A tyrosine in a β-strand is the most distinctive residue of this site: a broad aromatic ring that can be packed against, carrying a hydroxyl that can hydrogen-bond. Around it the target offers a mixed surface of glutamines, threonines and acidic side chains, with a few arginines and hydrophobic residues between them. The target is an HTH LytTR-type domain-containing protein from Flavobacteriaceae; LytTR domains are best known as DNA-binding modules of bacterial regulators. The binder is a nanobody, a single antibody domain that makes most of its contacts through three loops, CDR1 to CDR3.

Every structure and every effect on binding described here came from a prediction model; they are plausible estimates, and nothing was measured.

Target sequence: MRSKYGLIEVPISTKEQPKKMKSITIVGNNKSESLTIFESDFIFARAQQNYVDVYFNTETGMQQETFRSTLSNIMKQLPKAWQVHRSYLVNLDYLQTVEGNARKRFIRISLTDETIPISQVYYKALTKRLSNSSQELQN

Starting nanobody, the first baseline: QVQLQESGGGLVQPGGSLRLSCAASGDISNLFFMGWYRQSPGKQRELVATILIRRSTYHVYSVKGRFTISRENAKNAWYLQMNSLKPEDTGVYYCHAKKRFSLPSWGQGTQVTVSS

The two are predicted to dock like this:
């Protein structure tokens, strides 16, 4: 009877499915000011006065850039943007929870503890969108 | 062009408070963003709080509800008040400043450790 110590050749199987990544370029009123990101890296945007702050994911964490623009103009350039408030766009792929009551509703998203308000005008459309996403997953 | 130096880090017990300071020097004109990021071991650097400057006003956004950012114009400084600290808040805290569509400036970081 022979005891054996040997090298067991273990197959290295690193299967990584390539993800289709679309990049977009966002510009404000000043076309020389532009930001190029992947669509999936958009997180949320907030309008304040004549500026729109766009938050996006990077290899070094969440970053922001501010455009001199309107929320409507920025929304048209962001395929993943969903408006939830007169001053806020959100990428619903980052949605964690919808919380609150009829007087005050808000979203929590991943990558930040900041809450995003939902105005009543947008609430019905948001809940319909979330219901359709659940049905699409079932189909 | 903008030099940033953090201070005020250290060891603190859970439930305690710390106040971080960021001093700015160099070409500080036209800064548009001022803020704080943190990095916990093994994680990406994340935004904690920011000040957005608009003409004669500024707007404060804190990503963590227990943390408050403030600015003192006369000293070219801004601060992060951290309350009700938890072990999860342990990490290196970086101050951050930038002009629009420019490379950001970062401090060297200050360690915050929340432990019994």

Both chains are numbered sequentially, not by an antibody scheme. The tyrosine is the target's Y55. The model gave no reliable placement for the starting nanobody, so its early contacts could not be read.

## Variant 1: F33I and R54S

F33I in CDR1 and R54S in CDR2 were together predicted to impair binding, and the baseline stayed as it was. The first replacement exchanged an aromatic ring for a smaller, branched hydrophobic side chain; the second exchanged a long, positively charged side chain for a short polar one. Neither version had a dependable pose, so no contact could be compared. Losing the positive charge at position 54 may have hurt, since the site is rich in acidic residues, but the two replacements were not separated.

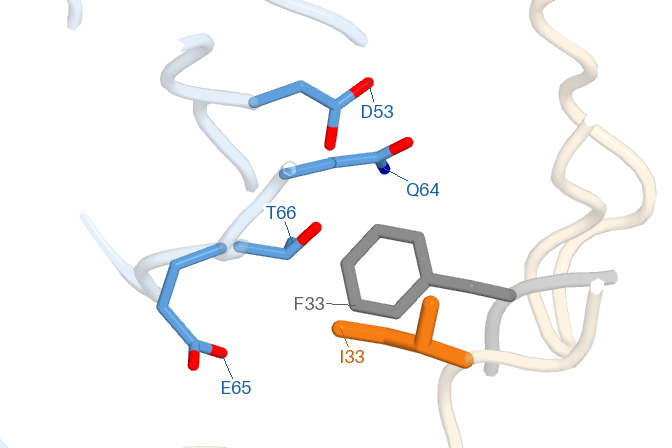
The binder replacement F33I, old side chain gray and new one orange, with the target's D53, Q64, E65 and T66 in blue. Dashes in these pictures mark polar contacts in a single prediction; the discussion ignores those that don't recur across predictions.

## Variant 2: R54N and F101N

With R54N in CDR2 and F101N in CDR3, predicted affinity fell, and neither replacement was kept. Asparagine can hydrogen-bond but has no charge, so position 54 again lost its positive charge. At position 101 a large hydrophobic ring gave way to a small polar group. The model placed neither binder reliably, and which of the two changes mattered more could not be told.

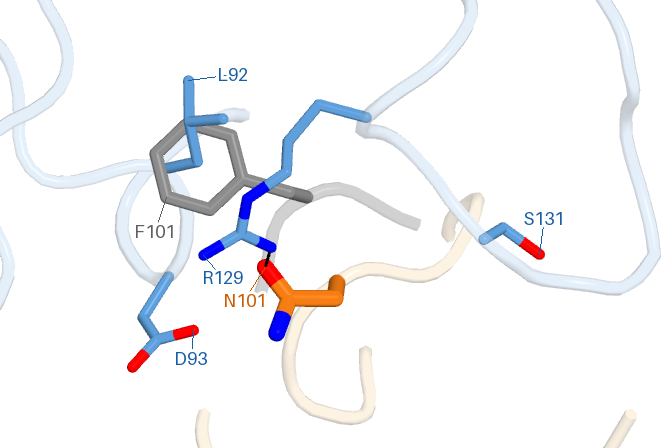
The binder replacement F101N, with the old binder laid onto the new pose, near the target's L92, D93, R129 and S131.

## Variant 3: R55E and F101Y

R55E in CDR2, paired with F101Y in CDR3, scored below the baseline, which was retained. Glutamate reversed the charge at position 55, while tyrosine kept the ring at position 101 and added a hydroxyl. The reversed charge could have met repulsion from the target's acidic residues. That is only an inference, because neither version had a trustworthy set of contacts.

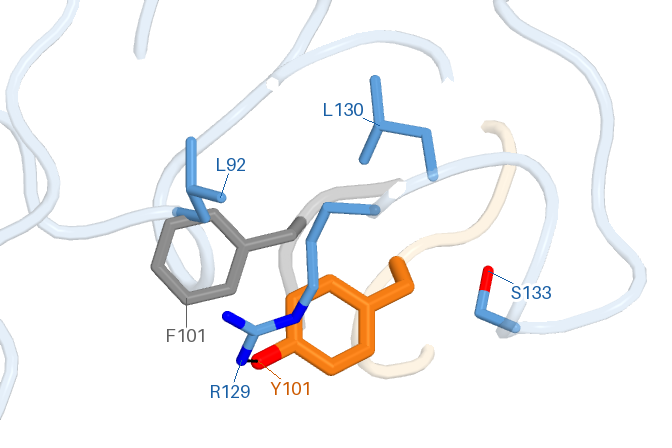
The binder replacement F101Y, with the old binder laid onto the new pose, near the target's L92, R129, L130 and S133.

## Variant 4: L52Y, H96Q and R100M

The combination of L52Y in CDR2 with H96Q and R100M in CDR3 was predicted to be damaging, so the baseline did not change. It put a bulkier aromatic at position 52, an uncharged amide at position 96, and a flexible hydrophobic side chain where R100 had carried a positive charge. With no reliable pose before or after, the contacts did not explain the result, and three simultaneous replacements left no way to assign it.

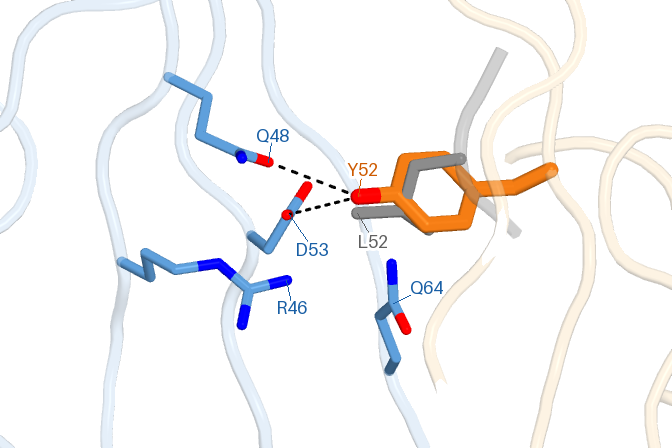
The binder replacement L52Y beside the target's R46, Q48, D53 and Q64.

## Variant 5: F32S and F101L

Predicted affinity fell when F32S in CDR1 was combined with F101L in CDR3, and both phenylalanines remained in the baseline. Serine is small and polar; leucine stays hydrophobic but is not aromatic. Each replacement therefore removed a ring. The interface was still not confidently modelled, so whether either ring had been touching the target was unknown.

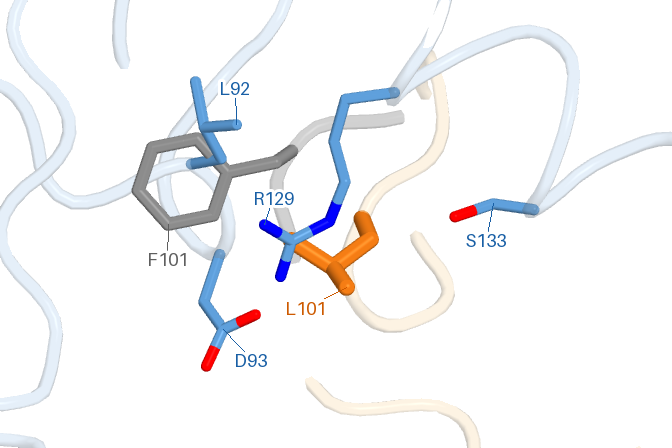
The binder replacement F101L, with the old binder laid onto the new pose, near the target's L92, D93, R129 and S133.

## Variant 6: R54T, R100K and F101I

R54T in CDR2, with R100K and F101I in CDR3, was predicted to impair binding, and the baseline was kept. Lysine preserved the positive charge at position 100, while isoleucine replaced the ring at position 101 with a branched hydrophobic group. Threonine was the third uncharged side chain tried at position 54. All three scored below the baseline, which fits a useful role for the arginine's charge, although it was never changed alone and no contact could confirm the idea.

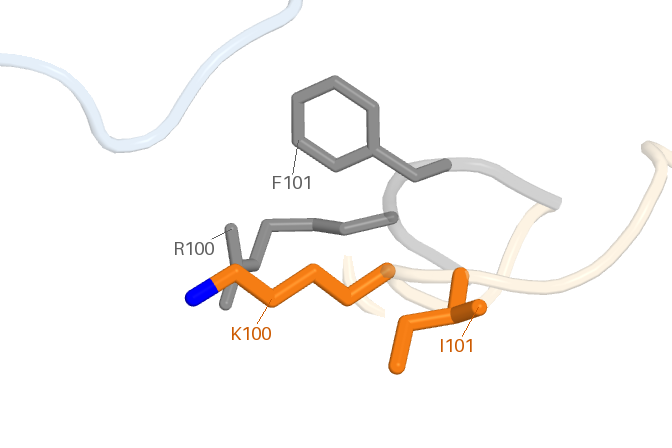
The binder replacements F101I and R100K, with the old binder laid onto the new pose and no target residue close enough to be drawn.

## Variant 7: T50R, R55I and F101W

T50R and R55I in CDR2, together with F101W in CDR3, scored below the baseline, and none was carried forward. One positive charge was added at position 50 and another removed at position 55, while tryptophan enlarged the aromatic surface at position 101. No dependable contacts were available for either version, so the cause stayed open.

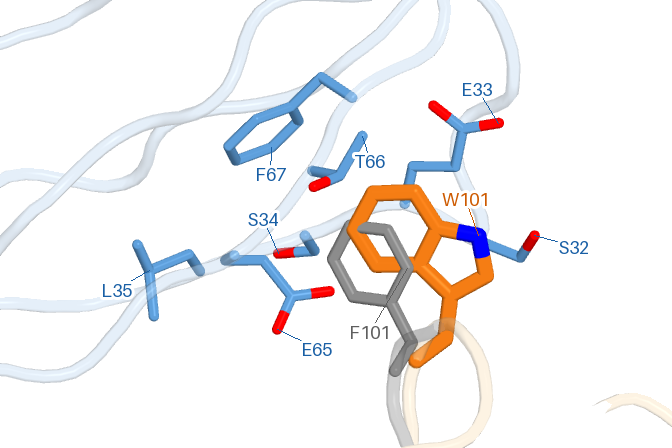
The binder replacement F101W beside the target's S32, E33, S34, L35, E65, T66 and F67.

## Variant 8: K98R and R100Y

The CDR3 pair K98R and R100Y was predicted to be damaging, leaving the baseline unchanged. Arginine kept the positive charge at position 98, whereas tyrosine exchanged the charge at position 100 for an aromatic ring with a hydroxyl. Of the two, the lost charge was the larger chemical change and perhaps the costlier one, but the model offered no reliable interface on which to check this.

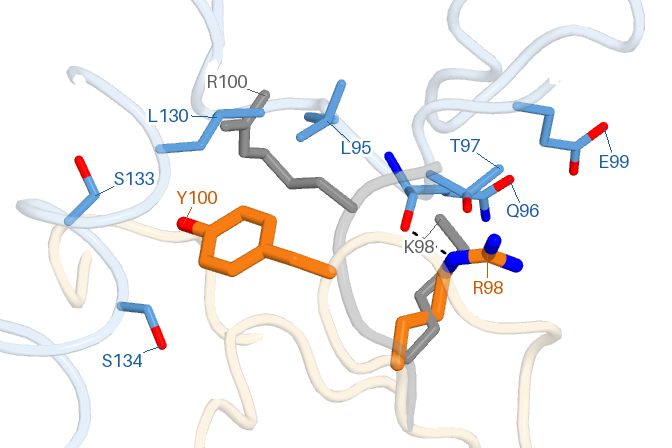
The binder replacements R100Y and K98R, with the old binder laid onto the new pose, near the target's L95, Q96, T97, E99, L130, S133 and S134.

## Variant 9: L52F and S56F

L52F and S56F, both in CDR2, were together predicted to be advantageous, and both entered the baseline. Neither position had a readable contact before. Afterwards F52 packed against the target's Y55, Q63 and Q64, and F56 against Y55 and E114. Two aromatic side chains meeting an aromatic residue probably suited this patch, though the pair was not split to show what each contributed.

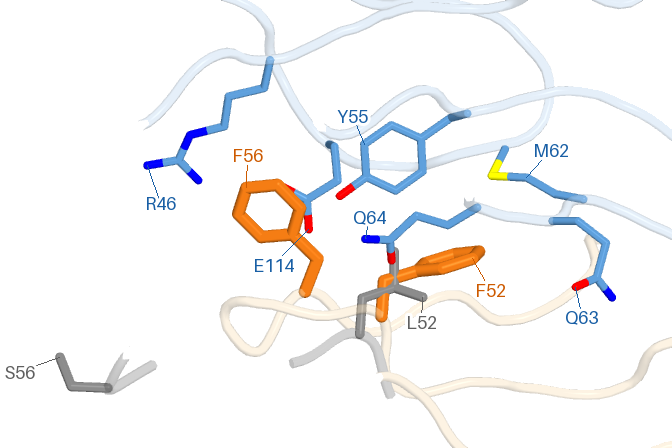
The binder replacements L52F and S56F, with the old binder laid onto the new pose, near the target's R46, Y55, M62, Q63, Q64 and E114.

## Variant 10: F33S, R100K and F101Y

F33S in CDR1, with R100K and F101Y in CDR3, was predicted to be tolerated: it ranked about level with the baseline, which was kept. In the baseline, F33 packed against the target's Q64. R100 formed a salt bridge with E33, packed against Y51 and T66, and used its side chain to hydrogen-bond to the backbone of T66. F101 packed against E33, S34, E65, T66 and F67, while its own backbone hydrogen-bonded to E65.

The variant adopted a different pose. S33 had no steady contact, K100 lay near the like-charged K80 and packed against D93, and Y101 packed against L92 and R129, with a backbone hydrogen bond to D93. Because the two binders sat differently, the contacts did not explain why they ranked alike.

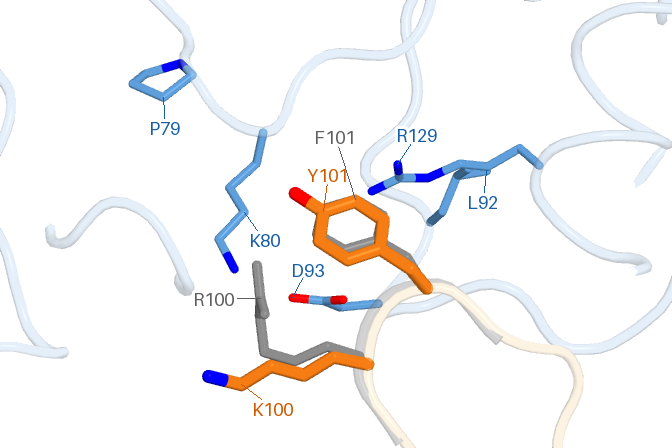
The binder replacements F101Y and R100K, with the old binder laid onto the new pose, near the target's P79, K80, L92, D93 and R129.

## Variant 11: T57K and F101Y

With T57K in CDR2 and F101Y in CDR3, predicted affinity fell sharply, and the baseline was retained. T57 had made only marginal contact with the target's E114, while F101 had its packing around E65, T66 and F67 and its backbone hydrogen bond to E65. The variant had no reliable pose, so none of this could be traced further. A lysine near E114 looked reasonable on charge alone, so simple chemistry did not account for the large drop.

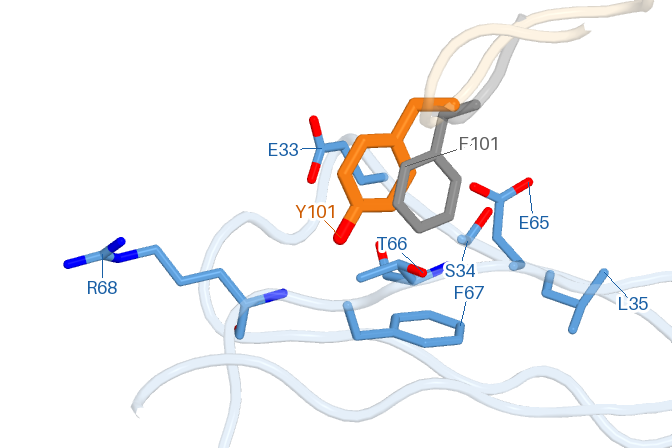
The binder replacement F101Y, with the variant laid onto the earlier design's pose, near the target's E33, S34, L35, E65, T66, F67 and R68.

## Variant 12: F32N and F33R

F32N and F33R, neighbours in CDR1, were together predicted to improve binding, and both joined the baseline. F32 had made no steady contact, and F33 had packed against the target's Q64. In their place, N32 hydrogen-bonded to T66 and R33 to Q63. Polar side chains probably matched this threonine- and glutamine-rich stretch better than two phenylalanines did, although the separate contributions were not tested.

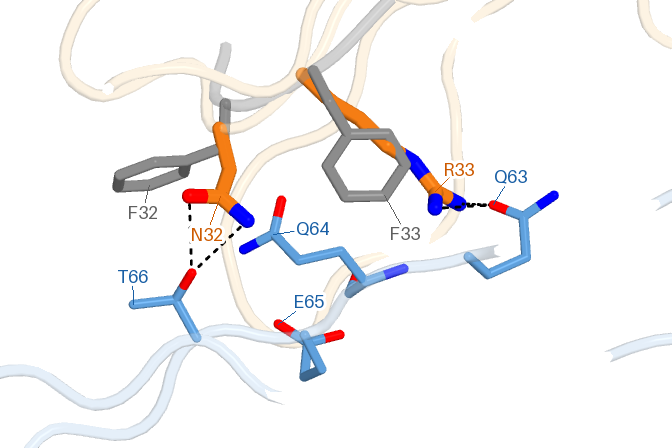
The binder replacements F32N and F33R beside the target's Q63, Q64, E65 and T66.

## Variant 13: N32K, R33Y and F101L

N32K and R33Y in CDR1, combined with F101L in CDR3, scored far below the baseline, which stayed in place. At stake were the hydrogen bonds from N32 to the target's T66 and from R33 to Q63, along with F101's packing and backbone hydrogen bond to E65. The model no longer gave a dependable pose, so the fate of each contact was unclear. Lysine and tyrosine can also hydrogen-bond, so the contacts alone did not explain the size of the loss.

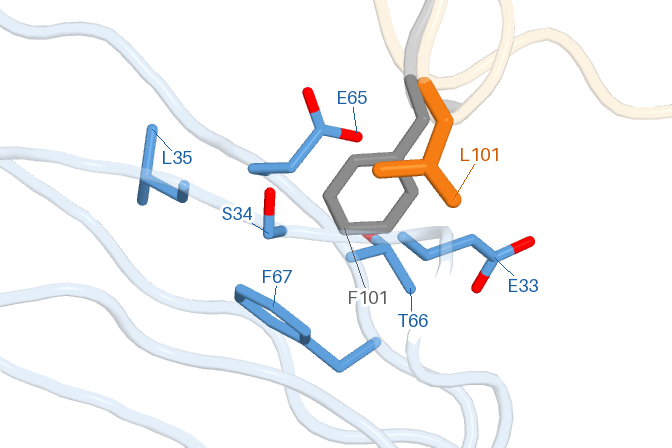
The binder replacement F101L, with the variant laid onto the earlier design's pose, near the target's E33, S34, L35, E65, T66 and F67.

## Variant 14: F52L, R55G and Y58N

The CDR2 trio F52L, R55G and Y58N was predicted to be strongly advantageous, and all three were carried forward. F52 had packed against the target's Y55, M62 and Q64; L52, a return to the starting residue, packed against D53 and Q64. R55 had packed against R46 despite their like charges, and G55 made no steady contact. Y58 had packed only against M62, whereas N58 also packed against E114 and hydrogen-bonded to Y55, T112 and E114.

The pose shifted too. L47 gained packing against M62, and F56 moved from F44, Y55 and M62 to R46 and Q48. The new hydrogen bonds of N58 were a likely source of the gain, but the three replacements were never separated.

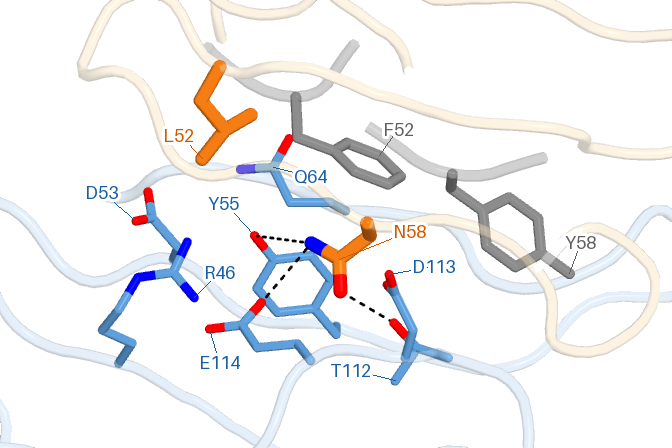
The binder replacements Y58N and F52L beside the target's R46, D53, Y55, Q64, T112, D113 and E114.

## Variant 15: N32Q, R33H and N58L

N32Q and R33H in CDR1, with N58L in CDR2, were together predicted to be severely damaging, and the baseline was left intact. Q32 only grazed the target's T66, losing the hydrogen bond N32 had made. H33 only grazed Q64, where R33 had packed, hydrogen-bonded to its backbone and also hydrogen-bonded to Q63.

L58 packed against Y55, M62, T112 and E114 but made none of N58's hydrogen bonds. Elsewhere F56 gained Y55 and lost Q48, L47 lost M62, and the backbone pairing between H59 and D113 disappeared. The extra hydrophobic contact probably did not repay the lost polar ones.

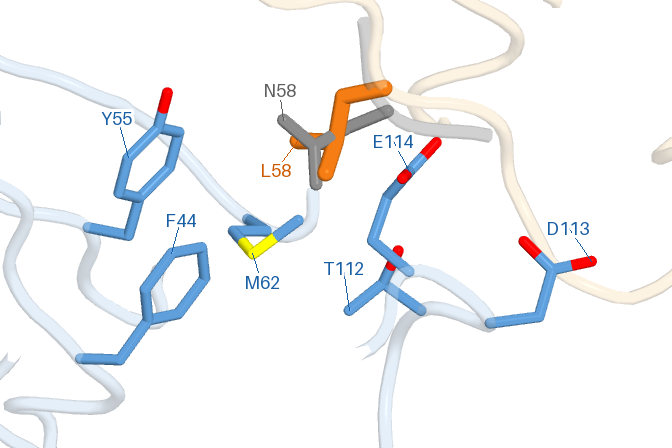
The binder replacement N58L beside the target's F44, Y55, M62, T112, D113 and E114.

## The best design

The baseline set by variant 14 finished as the best design, predicted to bind far better than the start and with a confidently modelled interface. It differed from the start by F32N, F33R, R55G, S56F and Y58N.

Final nanobody: QVQLQESGGGLVQPGGSLRLSCAASGDISNLNRMGWYRQSPGKQRELVATILIRGFTNHVYSVKGRFTISRENAKNAWYLQMNSLKPEDTGVYYCHAKKRFSLPSWGQGTQVTVSS

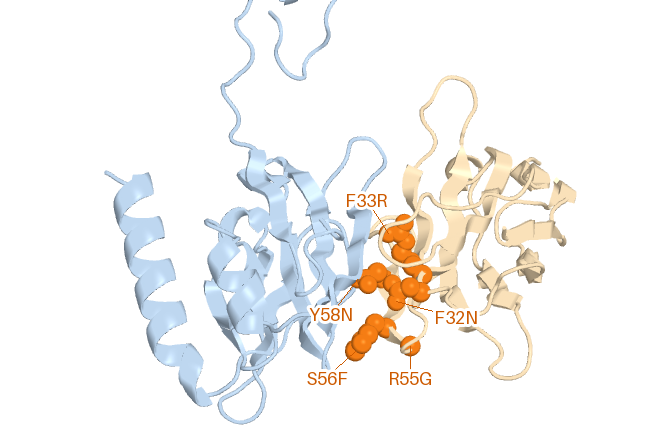
The whole final complex, target pale blue and binder pale orange, with the side chains that differ from the start as orange spheres.

## What this target wants from a binder

The predictions favor a polar CDR1. N32 hydrogen-bonded to the target's T66, and R33 reached Q63 and Q64. The other side chains tried at these positions brought no gain, though always in combinations.

In CDR2 they favor asparagine at position 58, able to hydrogen-bond to Y55, T112 and E114; leucine there went with a large loss. Arginine at position 54 is worth keeping: in the final model it formed a salt bridge with D53 and hydrogen-bonded to Q48, and every uncharged substitute belonged to a losing variant. Phenylalanine at position 56 and leucine at position 52 supply packing, and H59 pairs with D113. Glycine at position 55 avoids a positive charge beside R46, but its own effect is unproven.

In CDR3, K98 and R100 formed salt bridges with E65 and E33, and F101 packed around E65, T66 and F67. No replacement at these three positions improved on the baseline, although lysine at 100 and tyrosine at 101 were once tolerated together in a different pose. What the predictions advise against is trading well-placed hydrogen bonds for hydrophobic bulk, or giving up positive charge that faces the target's acidic residues.